The target is a protein annotated as calpastatin, from a Lachnospiraceae bacterium, and the sequence shown may be only one domain of it. The binder is a nanobody, a single antibody domain that makes contact mainly through three loops, CDR1, CDR2 and CDR3.

Target sequence: MEADAMSGLQRFTDAQKMDFDTALAEIRNGRKESHWMWYIFPQLCGLGFSSMSEYYGIKDLKEAEDFLNDPYLGGNLRTISRALLELKTDDPHQVFGSPDDLKLLSCMTLFEAAEGRGGVFTKVIEKYYKGRRDQKTEKMLGRG

Starting binder, the first parent sequence: EVQLVESGGGLVQAGGSLRLSCVASGITEDLYNMAWYRQPPGNERDWVATIIGDVTYYADSVKGRFTVSRDNAKNTLYLQMNSLEPEDTATYYCWDYYNDIWGQGTLVTVSS

Folding the sequences together gives this model.
Amino acid sequence: MEADAMSGLQRFTDAQKMDFDTALAEIRNGRKESHWMWYIFPQLCGLGFSSMSEYYGIKDLKEAEDFLNDPYLGGNLRTISRALLELKTDDPHQVFGSPDDLKLLSCMTLFEAAEGRGGVFTKVIEKYYKGRRDQKTEKMLGRG
Amino acid sequence: EVQLVESGGGLVQAGGSLRLSCVASGITEDLYNMAWYRQPPGNERDWVATIIGDVTYYADSVKGRFTVSRDNAKNTLYLQMNSLEPEDTATYYCWDYYNDIWGQGTLVTVSS
Repeated sequence: MEADAMSGLQRFTDAQKMDFDTALAEIRNGRKESHWMWYIFPQLCGLGFSSMSEYYGIKDLKEAEDFLNDPYLGGNLRTISRALLELKTDDPHQVFGSPDDLKLLSCMTLFEAAEGRGGVFTKVIEKYYKGRRDQKTEKMLGRG
Repeated sequence: EVQLVESGGGLVQAGGSLRLSCVASGITEDLYNMAWYRQPPGNERDWVATIIGDVTYYADSVKGRFTVSRDNAKNTLYLQMNSLEPEDTATYYCWDYYNDIWGQGTLVTVSS
């Protein structure tokens, strides 16, 4: 077992290898039922106070870009985000419950900033949040 | 130093109305991502409503009866509760997403 497997993007890769298929299946079925939010839909560091939100916090825009450029991590995020677009509901609480419905917005705002507008993250924001971005994430990235 | 204080609870007959207030102190930003929860006696805390900016979401059991609003000049979140039913009896809490803090709660009792 590697002593440093939990540093950098590896912390996400390790967690997603265990849980991504479960997370995708739950989203396709319309309801998150288990605990995977922090590493499947990560958010900018500094938004939460738990050890999990700190450990899986995305440090800055550069790490978000690196996440998206990783074939596994970026591919998985786009795949599960497209699954959200295929659901009939547009109510994020129905799919995620609280507070994960708010974490989804934070995640989509961050990765939209990393990728640019018009992609899948923009479409999730439009579908579930009527185009409202997470203002705190935007402010922390210097965009608000 | 962020603190939330709920008020406005009390005893009301079924069909009546109450307005709850949640006053925030120590906030350096607008009350942007907030929620209301309630805990019926002897039960788990249930989600009631969420506000994200000016977009609101409601639990099915309160849609059409409850309205969330915000007054940023007063750092206050409101829950207007109309057509109250005995099943609405609970301690009501506001919650701030960004700081992960709860108020102390305000008790609402709806008599039949």

Residues are numbered sequentially along each chain. The starting nanobody is modelled against a surface built from helices and the loops between them. Target Leu102, on a helix, is a greasy central point touched by binder Asn33, Thr50, Ile52, Trp95 and Tyr97. Around it lie polar and charged target residues, among them Ser98, Arg132, Asp134, Gln135 and Lys136. The structures and effects here are all computed: a score that a structure prediction model gives the interface, not an assay, decides each label.

We would like to know, if possible, whether the Asp54→Gln candidate, a mutation in CDR2, should be considered a downgrade from the parent sequence. Yes, a predicted downgrade, and a plain one. In the parent sequence, Asp54 forms a salt bridge with target Arg132. Glutamine is of useful size and polarity but carries no charge, so it cannot replace that ionic pairing, which probably accounts for the loss. The model does not place this candidate reliably, so its new contacts cannot be read. Asp54 stays.

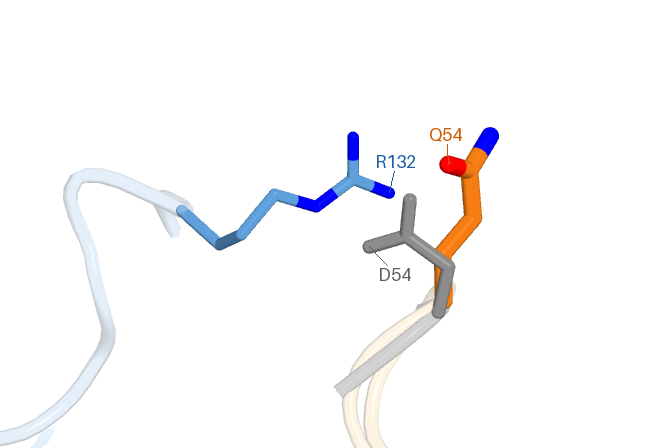
Close-up of Asp54→Gln laid onto the earlier design's pose, with the old side chain gray, the new one orange and target Arg132 blue. Here and below, any dashes link polar atoms that lie close in one sampled model; the discussion ignores those that don't recur across predictions.

Does the candidate combining Asn33→Ile in CDR1, Thr50→Tyr in CDR2 and Tyr97→Gln in CDR3 render the binder less effective at binding the target? No, more effective, by prediction. Ile33 still touches target Leu102, now with a greasy side chain. Tyr50 keeps Leu102 and adds hydrogen bonds to target Ser98 and Asp101. Gln97, by contrast, has only faint contacts where Tyr97 had hydrogen bonds to Gln43 and Ser106. Tyrosine's mix of ring and hydroxyl plausibly suits this mixed surface, but the three mutations arrive together and the gain cannot be divided among them. All three enter the new parent sequence.

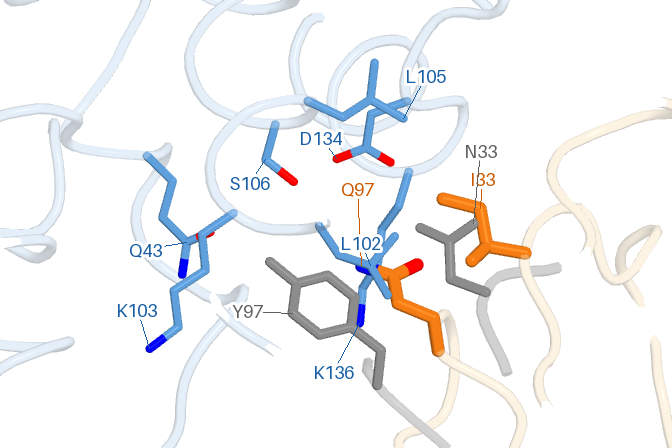
Close-up of Tyr97→Gln and Asn33→Ile, with target residues Gln43, Leu102, Lys103, Leu105, Ser106, Asp134 and Lys136.

Could Tyr50→Ala, in CDR2, weaken the interaction with the target? Yes, it likely weakens it, and by a large margin. Tyr50 lies against target Asp101 and Leu102 and hydrogen-bonds to Ser98 and Asp101. Alanine has neither the ring nor the hydroxyl, so it can supply none of this, a likely reason for the drop. The model loses its confident placement of the binder, and Tyr50 remains in the parent sequence.

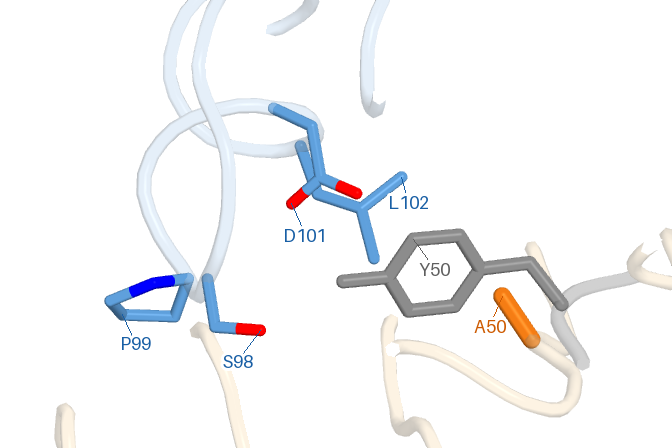
Close-up of Tyr50→Ala, with target residues Ser98, Pro99, Asp101 and Leu102.

Characterise the binding outcome of Gln97→Tyr, in CDR3. Improved binding is predicted, and the improvement is large. Gln97 makes only light contact with the target, whereas Tyr97 lies against Leu102, hydrogen-bonds to that residue's backbone and also to Ser106. Elsewhere, binder Asp30 gains a salt bridge with target Lys136, while Lys63 loses one with Asp91. As the only mutation here, it isolates the value of tyrosine over glutamine, probably because an aromatic ring covers Leu102 better. The parent sequence now has Tyr97 again, beside Ile33 and Tyr50.

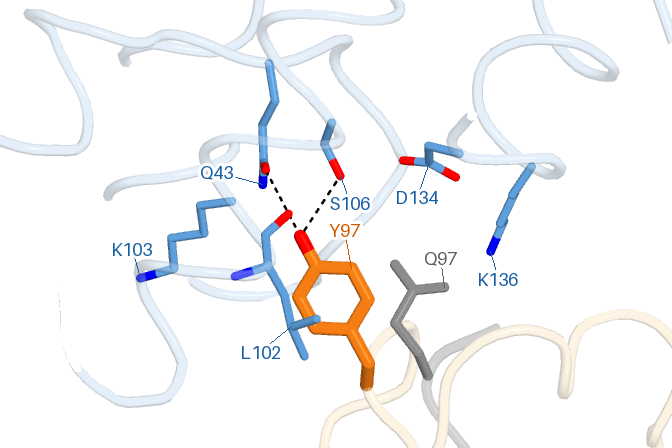
Close-up of Gln97→Tyr, with target residues Gln43, Leu102, Lys103, Ser106, Asp134 and Lys136.

What's the candidate with Glu29→Arg and Tyr32→Glu in CDR1 and Tyr98→Glu in CDR3 likely to do to binding? Likely diminish it, severely. In the parent sequence, Glu29 has no lasting contact, Tyr32 touches target Gln135 and hydrogen-bonds to the backbone of Arg133, and Tyr98 meets Leu47, Asp134 and Lys136. Glutamate at 32 lacks both the ring and the hydroxyl of tyrosine, which may contribute. With three mutations and no dependable pose, though, the blame cannot be assigned. The parent sequence is unchanged.

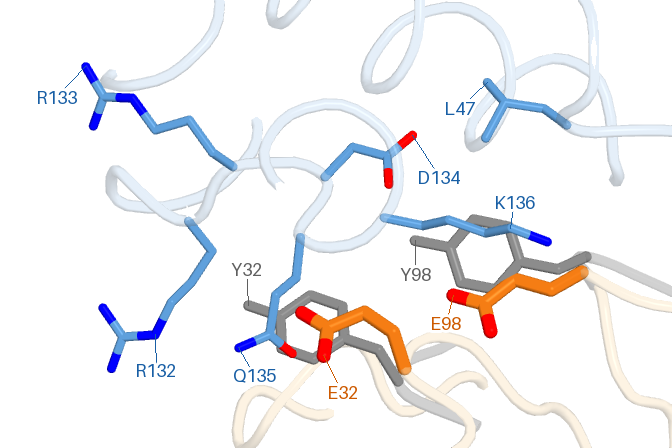
Close-up of Tyr98→Glu and Tyr32→Glu laid onto the earlier design's pose, with target residues Leu47, Arg132, Arg133, Asp134, Gln135 and Lys136.

Choose one label for the candidate carrying Tyr50→Phe and Tyr57→Arg in CDR2 and Tyr97→His in CDR3: beneficial, detrimental, or neutral. Detrimental, by prediction, and strongly so. Each of the three tyrosines makes a hydrogen bond in the parent sequence: Tyr50 to target Asp101, Tyr57 to the backbone of Tyr128, and Tyr97 to Ser106 and the backbone of Leu102. Phenylalanine keeps a ring but has no hydroxyl, so the bond from position 50 cannot survive. That may be part of the cause, but the mutations are not separated and the predicted placement is unreliable. None is kept.

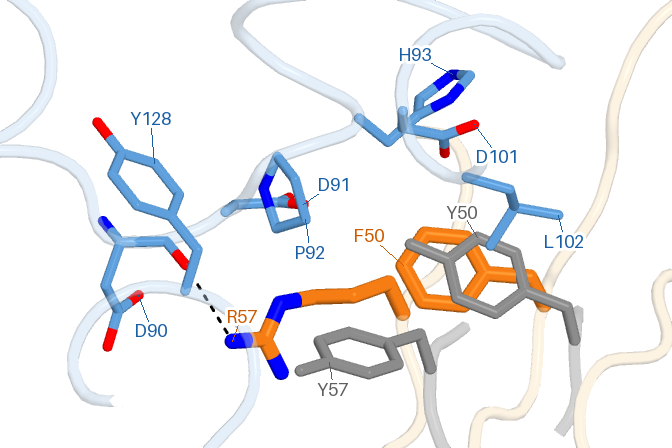
Close-up of Tyr57→Arg and Tyr50→Phe, with target residues Asp90, Asp91, Pro92, His93, Asp101, Leu102 and Tyr128.

We would like to know, if possible, whether the Tyr32→Ile candidate, a mutation in CDR1, should be considered a downgrade from the parent sequence. Yes, a large downgrade, according to the model. Ile32 still rests against target Gln135, but the hydrogen bond from Tyr32 to the backbone of Arg133 is gone. Isoleucine is greasy and has no hydroxyl, so it cannot make that bond, a reasonable explanation for at least part of the loss. Tyr32 stays.

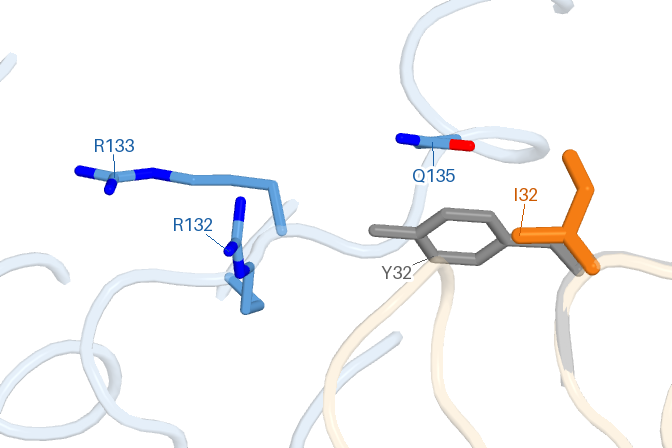
Close-up of Tyr32→Ile, with target residues Arg132, Arg133 and Gln135.

Does Asp54→Asn, in CDR2, render the binder less effective at binding the target? Yes, less effective, by a plain predicted margin. Asn54 still reaches target Arg132, but through a hydrogen bond instead of a salt bridge. Asparagine is close to aspartate in size yet neutral, so the missing charge is the likely reason, in keeping with the glutamine candidate. Tyr32 also loses its hydrogen bond to the backbone of Arg133, and Tyr57 exchanges the backbone of Tyr128 for that of Tyr129. Asp54 is retained.

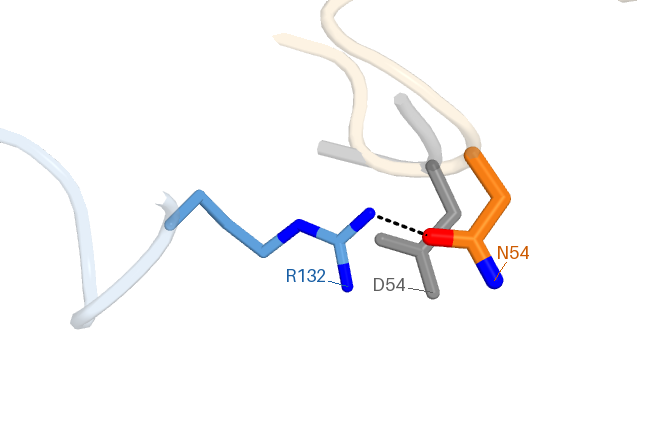
Close-up of Asp54→Asn, with target residue Arg132.

Could the candidate joining Asp54→Glu, Val55→Ile and Tyr57→Arg, all in CDR2, weaken the interaction with the target? Unlikely; it is expected to stay similar. Glu54 preserves the negative charge and the salt bridge with target Arg132. Ile55 touches Lys130 as well as Arg132, and Arg57 hydrogen-bonds to the backbones of Asp90 and Tyr128 while lying near Asp91 and Pro92. Against these gains, Tyr50 loses its contacts with Asp101. Gains and losses may cancel, though the group does not show what each mutation does alone. The parent sequence is kept.

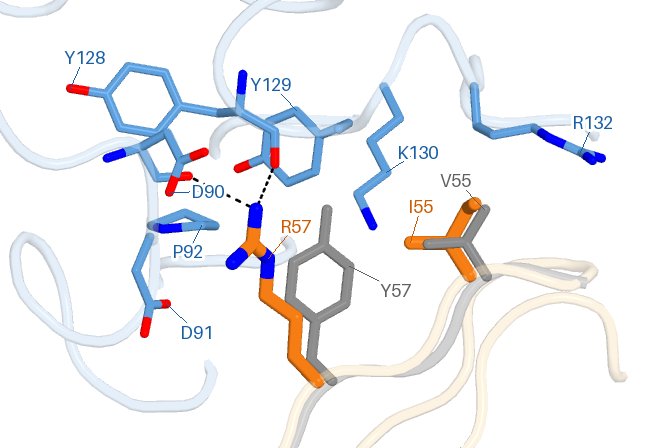
Close-up of Tyr57→Arg and Val55→Ile, with target residues Asp90, Asp91, Pro92, Tyr128, Tyr129, Lys130 and Arg132.

Characterise the binding outcome of the candidate with Glu29→Leu and Asp30→Pro in CDR1 and Asp54→Tyr in CDR2. Impaired binding is predicted, by a wide margin. In the parent sequence, Asp30 forms a salt bridge with target Lys136 and Asp54 another with Arg132, while Glu29 has no settled partner. Proline and tyrosine are uncharged, so both salt bridges must go, which probably hurts. How much each mutation contributes is unknown, and no trustworthy pose is available to help. The parent sequence keeps all three original residues.

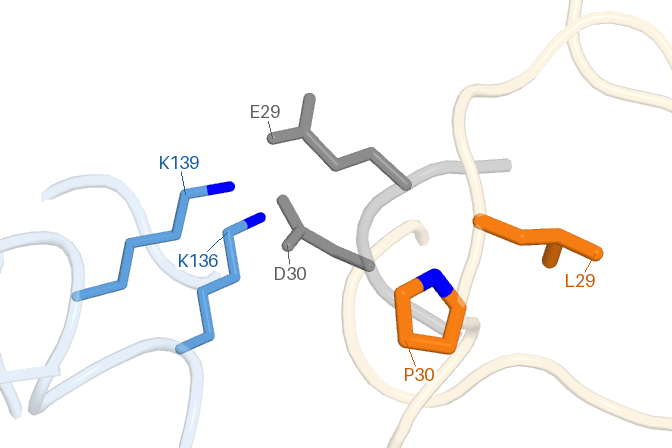
Close-up of Asp30→Pro and Glu29→Leu laid onto the earlier design's pose, with target residues Lys136 and Lys139.

What's Tyr98→Asp, in CDR3, likely to do to binding? Likely enhance it, by a plain margin. The result is surprising from the contacts at position 98 alone: Tyr98 touches target Leu47, Asp134 and Lys136 and hydrogen-bonds to Asp134, while Asp98 keeps only a hydrogen bond from its own backbone to Lys136. Elsewhere, Lys63 regains its salt bridge with Asp91, and Val55 and Tyr57 gain contacts with Lys130 and Pro92. Asp30, however, loses its salt bridge with Lys136. A negative charge near that lysine may help, but the contacts do not settle the matter. Asp98 joins the parent sequence.

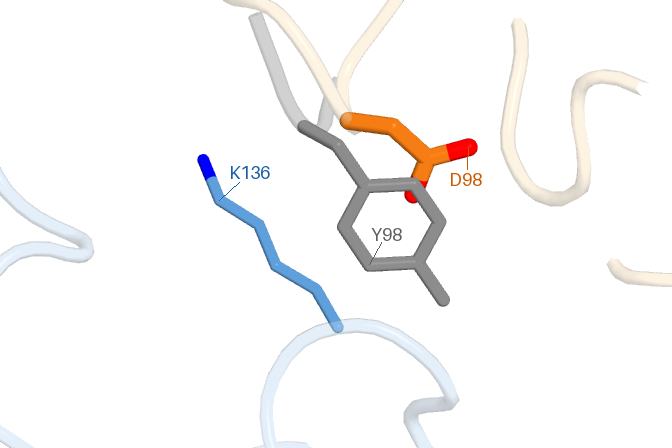
Close-up of Tyr98→Asp, with the old binder laid onto the new pose and target residue Lys136.

Choose one label for Asp100→Ser, in CDR3: beneficial, detrimental, or neutral. Neutral, by prediction. Asp100 rests against target Phe49; Ser100 gives that up and hydrogen-bonds to Lys136 instead. Meanwhile Tyr97 loses its contact with Leu102, and the backbone of Asp98 loses its hydrogen bond to Lys136. Serine is small but polar, so its new bond may offset some of what is lost. The parent sequence keeps Asp100.

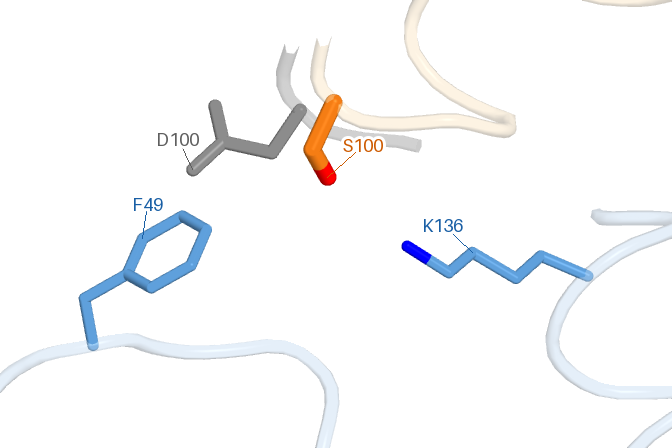
Close-up of Asp100→Ser, with target residues Phe49 and Lys136.

We would like to know, if possible, whether the candidate with Tyr50→Asn in CDR2 and Tyr97→Phe and Asp100→Ser in CDR3 should be considered a downgrade from the parent sequence. Yes, a large predicted downgrade. Tyr50 hydrogen-bonds to target Ser98 and Asp101, and Tyr97 to Ser106 and Asp134; both also touch Leu102. Asparagine lacks the ring and phenylalanine the hydroxyl, so each gives up half of what tyrosine offers. Asp100→Ser is neutral by itself, so suspicion falls on the other two or on the combination, but the model finds no dependable pose that could decide. None is adopted.

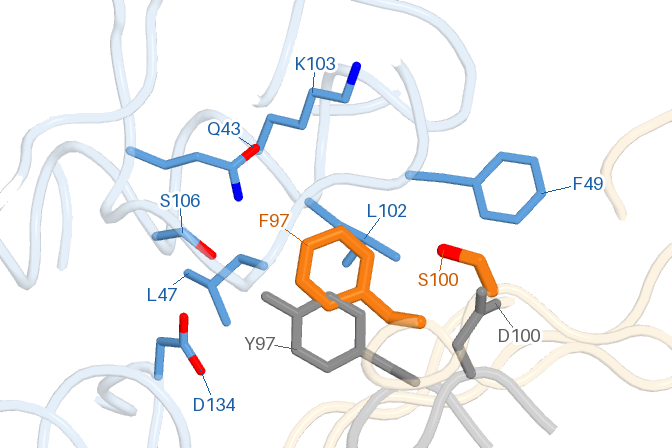
Close-up of Tyr97→Phe and Asp100→Ser, with target residues Gln43, Leu47, Phe49, Leu102, Lys103, Ser106 and Asp134.

Does the candidate with Val55→Tyr in CDR2 and Trp95→Tyr and Asp98→Arg in CDR3 render the binder less effective at binding the target? Yes, far less effective, by prediction. In the parent sequence, Val55 touches target Lys130 and Arg132, Trp95 touches Leu102, and the backbone of Asp98 hydrogen-bonds to Lys136. Arginine at 98 puts a positive charge near a lysine, and that repulsion is one possible cause. The mutations come as a set without a reliable pose, so this remains a guess. The parent sequence stands.

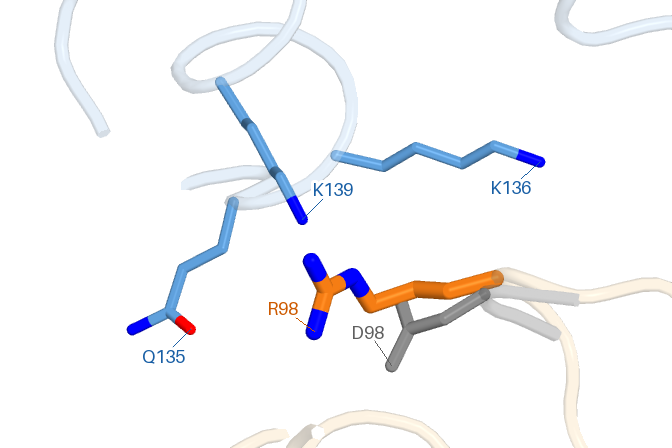
Close-up of Asp98→Arg laid onto the earlier design's pose, with target residues Gln135, Lys136 and Lys139.

Could Glu29→Asp, in CDR1, weaken the interaction with the target? Unlikely; the model expects it to stay similar. Glu29 now forms a salt bridge with target Lys139, and Asp29 does not hold it. Aspartate has the same charge on a shorter side chain, so it probably falls short. Binder Asp98 also comes near target Asp134, a pairing of like charges. That neither change shifts the outcome suggests the salt bridge contributes little. Glu29 is kept.

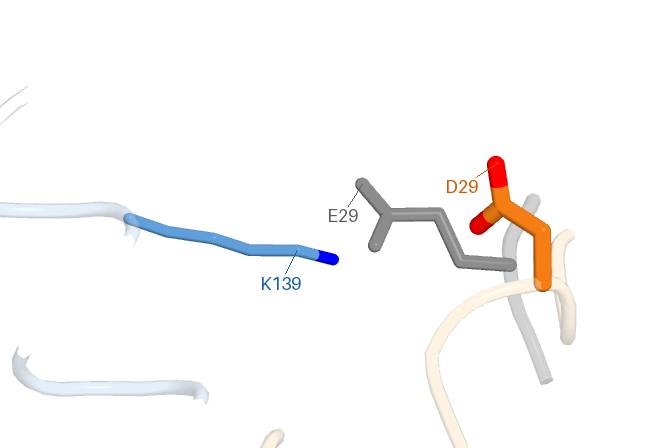
Close-up of Glu29→Asp, with target residue Lys139.

Characterise the binding outcome of Ile33→Val, in CDR1. Impaired binding is predicted, and heavily. Val33 still touches target Leu102, as Ile33 does, but Tyr97 loses its contacts with Asp134 and Lys136. Valine is slightly smaller than isoleucine, so it may fill the space beside Leu102 less well. So large a drop from so small a mutation is only partly explained by the contacts. Ile33 remains.

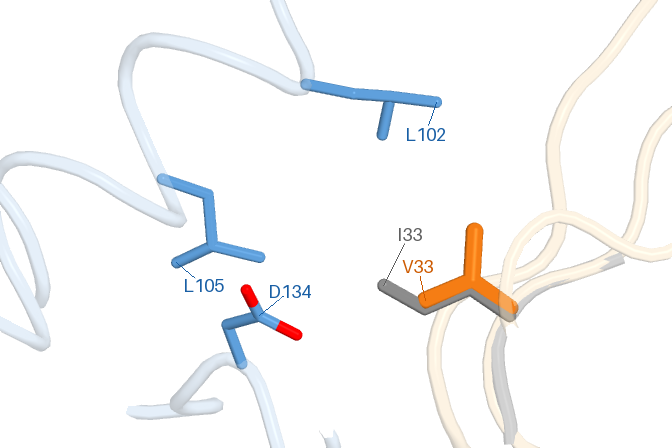
Close-up of Ile33→Val, with target residues Leu102, Leu105 and Asp134.

What's Tyr32→Phe, in CDR1, likely to do to binding? Likely diminish it, by a large margin. Tyr32 rests against target Gln135 in the parent sequence, with no hydrogen bond seen in this pose. Phenylalanine keeps the ring and removes only the hydroxyl, so the hydroxyl appears to matter, although the contacts do not show how. The predicted placement also becomes unreliable. Tyr32 stays.

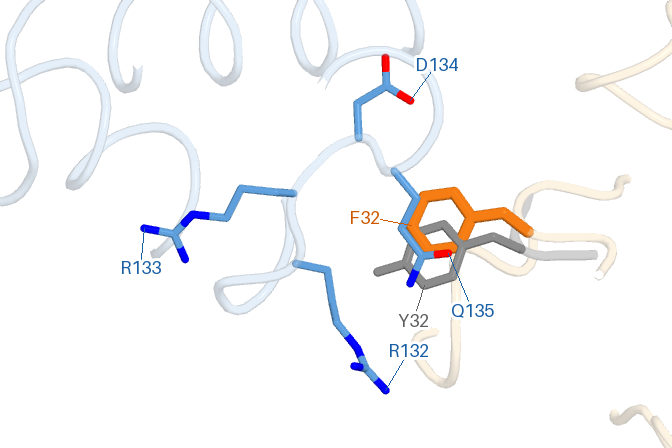
Close-up of Tyr32→Phe, with target residues Arg132, Arg133, Asp134 and Gln135.

The best design overall is therefore the parent sequence that gained Asp98. It differs from the starting binder by Asn33→Ile, Thr50→Tyr and Tyr98→Asp, and it is predicted to be far better than that start.

Final binder: EVQLVESGGGLVQAGGSLRLSCVASGITEDLYIMAWYRQPPGNERDWVAYIIGDVTYYADSVKGRFTVSRDNAKNTLYLQMNSLEPEDTATYYCWDYDNDIWGQGTLVTVSS

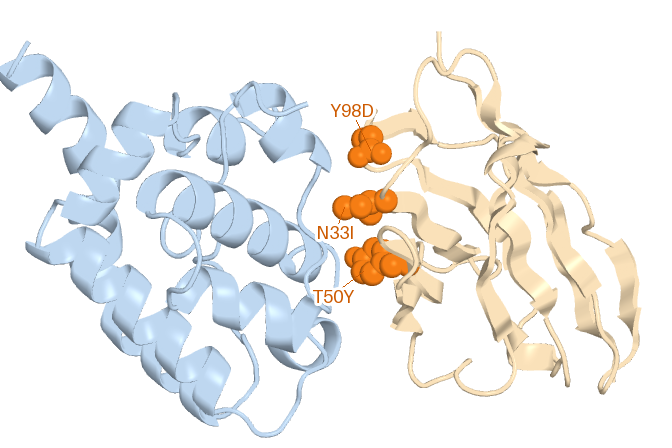
The whole final complex, with the target pale blue, the binder pale orange and the side chains that differ from the start shown as orange spheres.

What, then, does this target want from a binder? The predictions favor a greasy and aromatic centre around target Leu102, with polar groups reaching its neighbours. Position 50 wants tyrosine: alanine alone is very costly, and phenylalanine and asparagine appear only in groups that fail. Position 97 also wants tyrosine, clearly over glutamine, while histidine and phenylalanine are untested alone. Position 33 favors isoleucine over the smaller valine; its advantage over asparagine is likely but never isolated.

At position 32, the predictions favor tyrosine with both ring and hydroxyl, since isoleucine and phenylalanine each fail alone. Position 54 needs a negative charge facing target Arg132. Neutral glutamine and asparagine both lose ground, while glutamate is tolerated alongside two other mutations. Position 98 favors aspartate over tyrosine, for reasons that remain unclear; glutamate and arginine there are seen only in failing groups.

Other positions look more forgiving. Aspartate at 29 and serine at 100 change little, and isoleucine at 55 with arginine at 57 is acceptable beside Glu54. Trp95 is never tested alone, so its importance is open. The predictions advise against trimming the central tyrosines, removing the charge at 54, or altering several contact residues at once when the aim is to learn which one matters.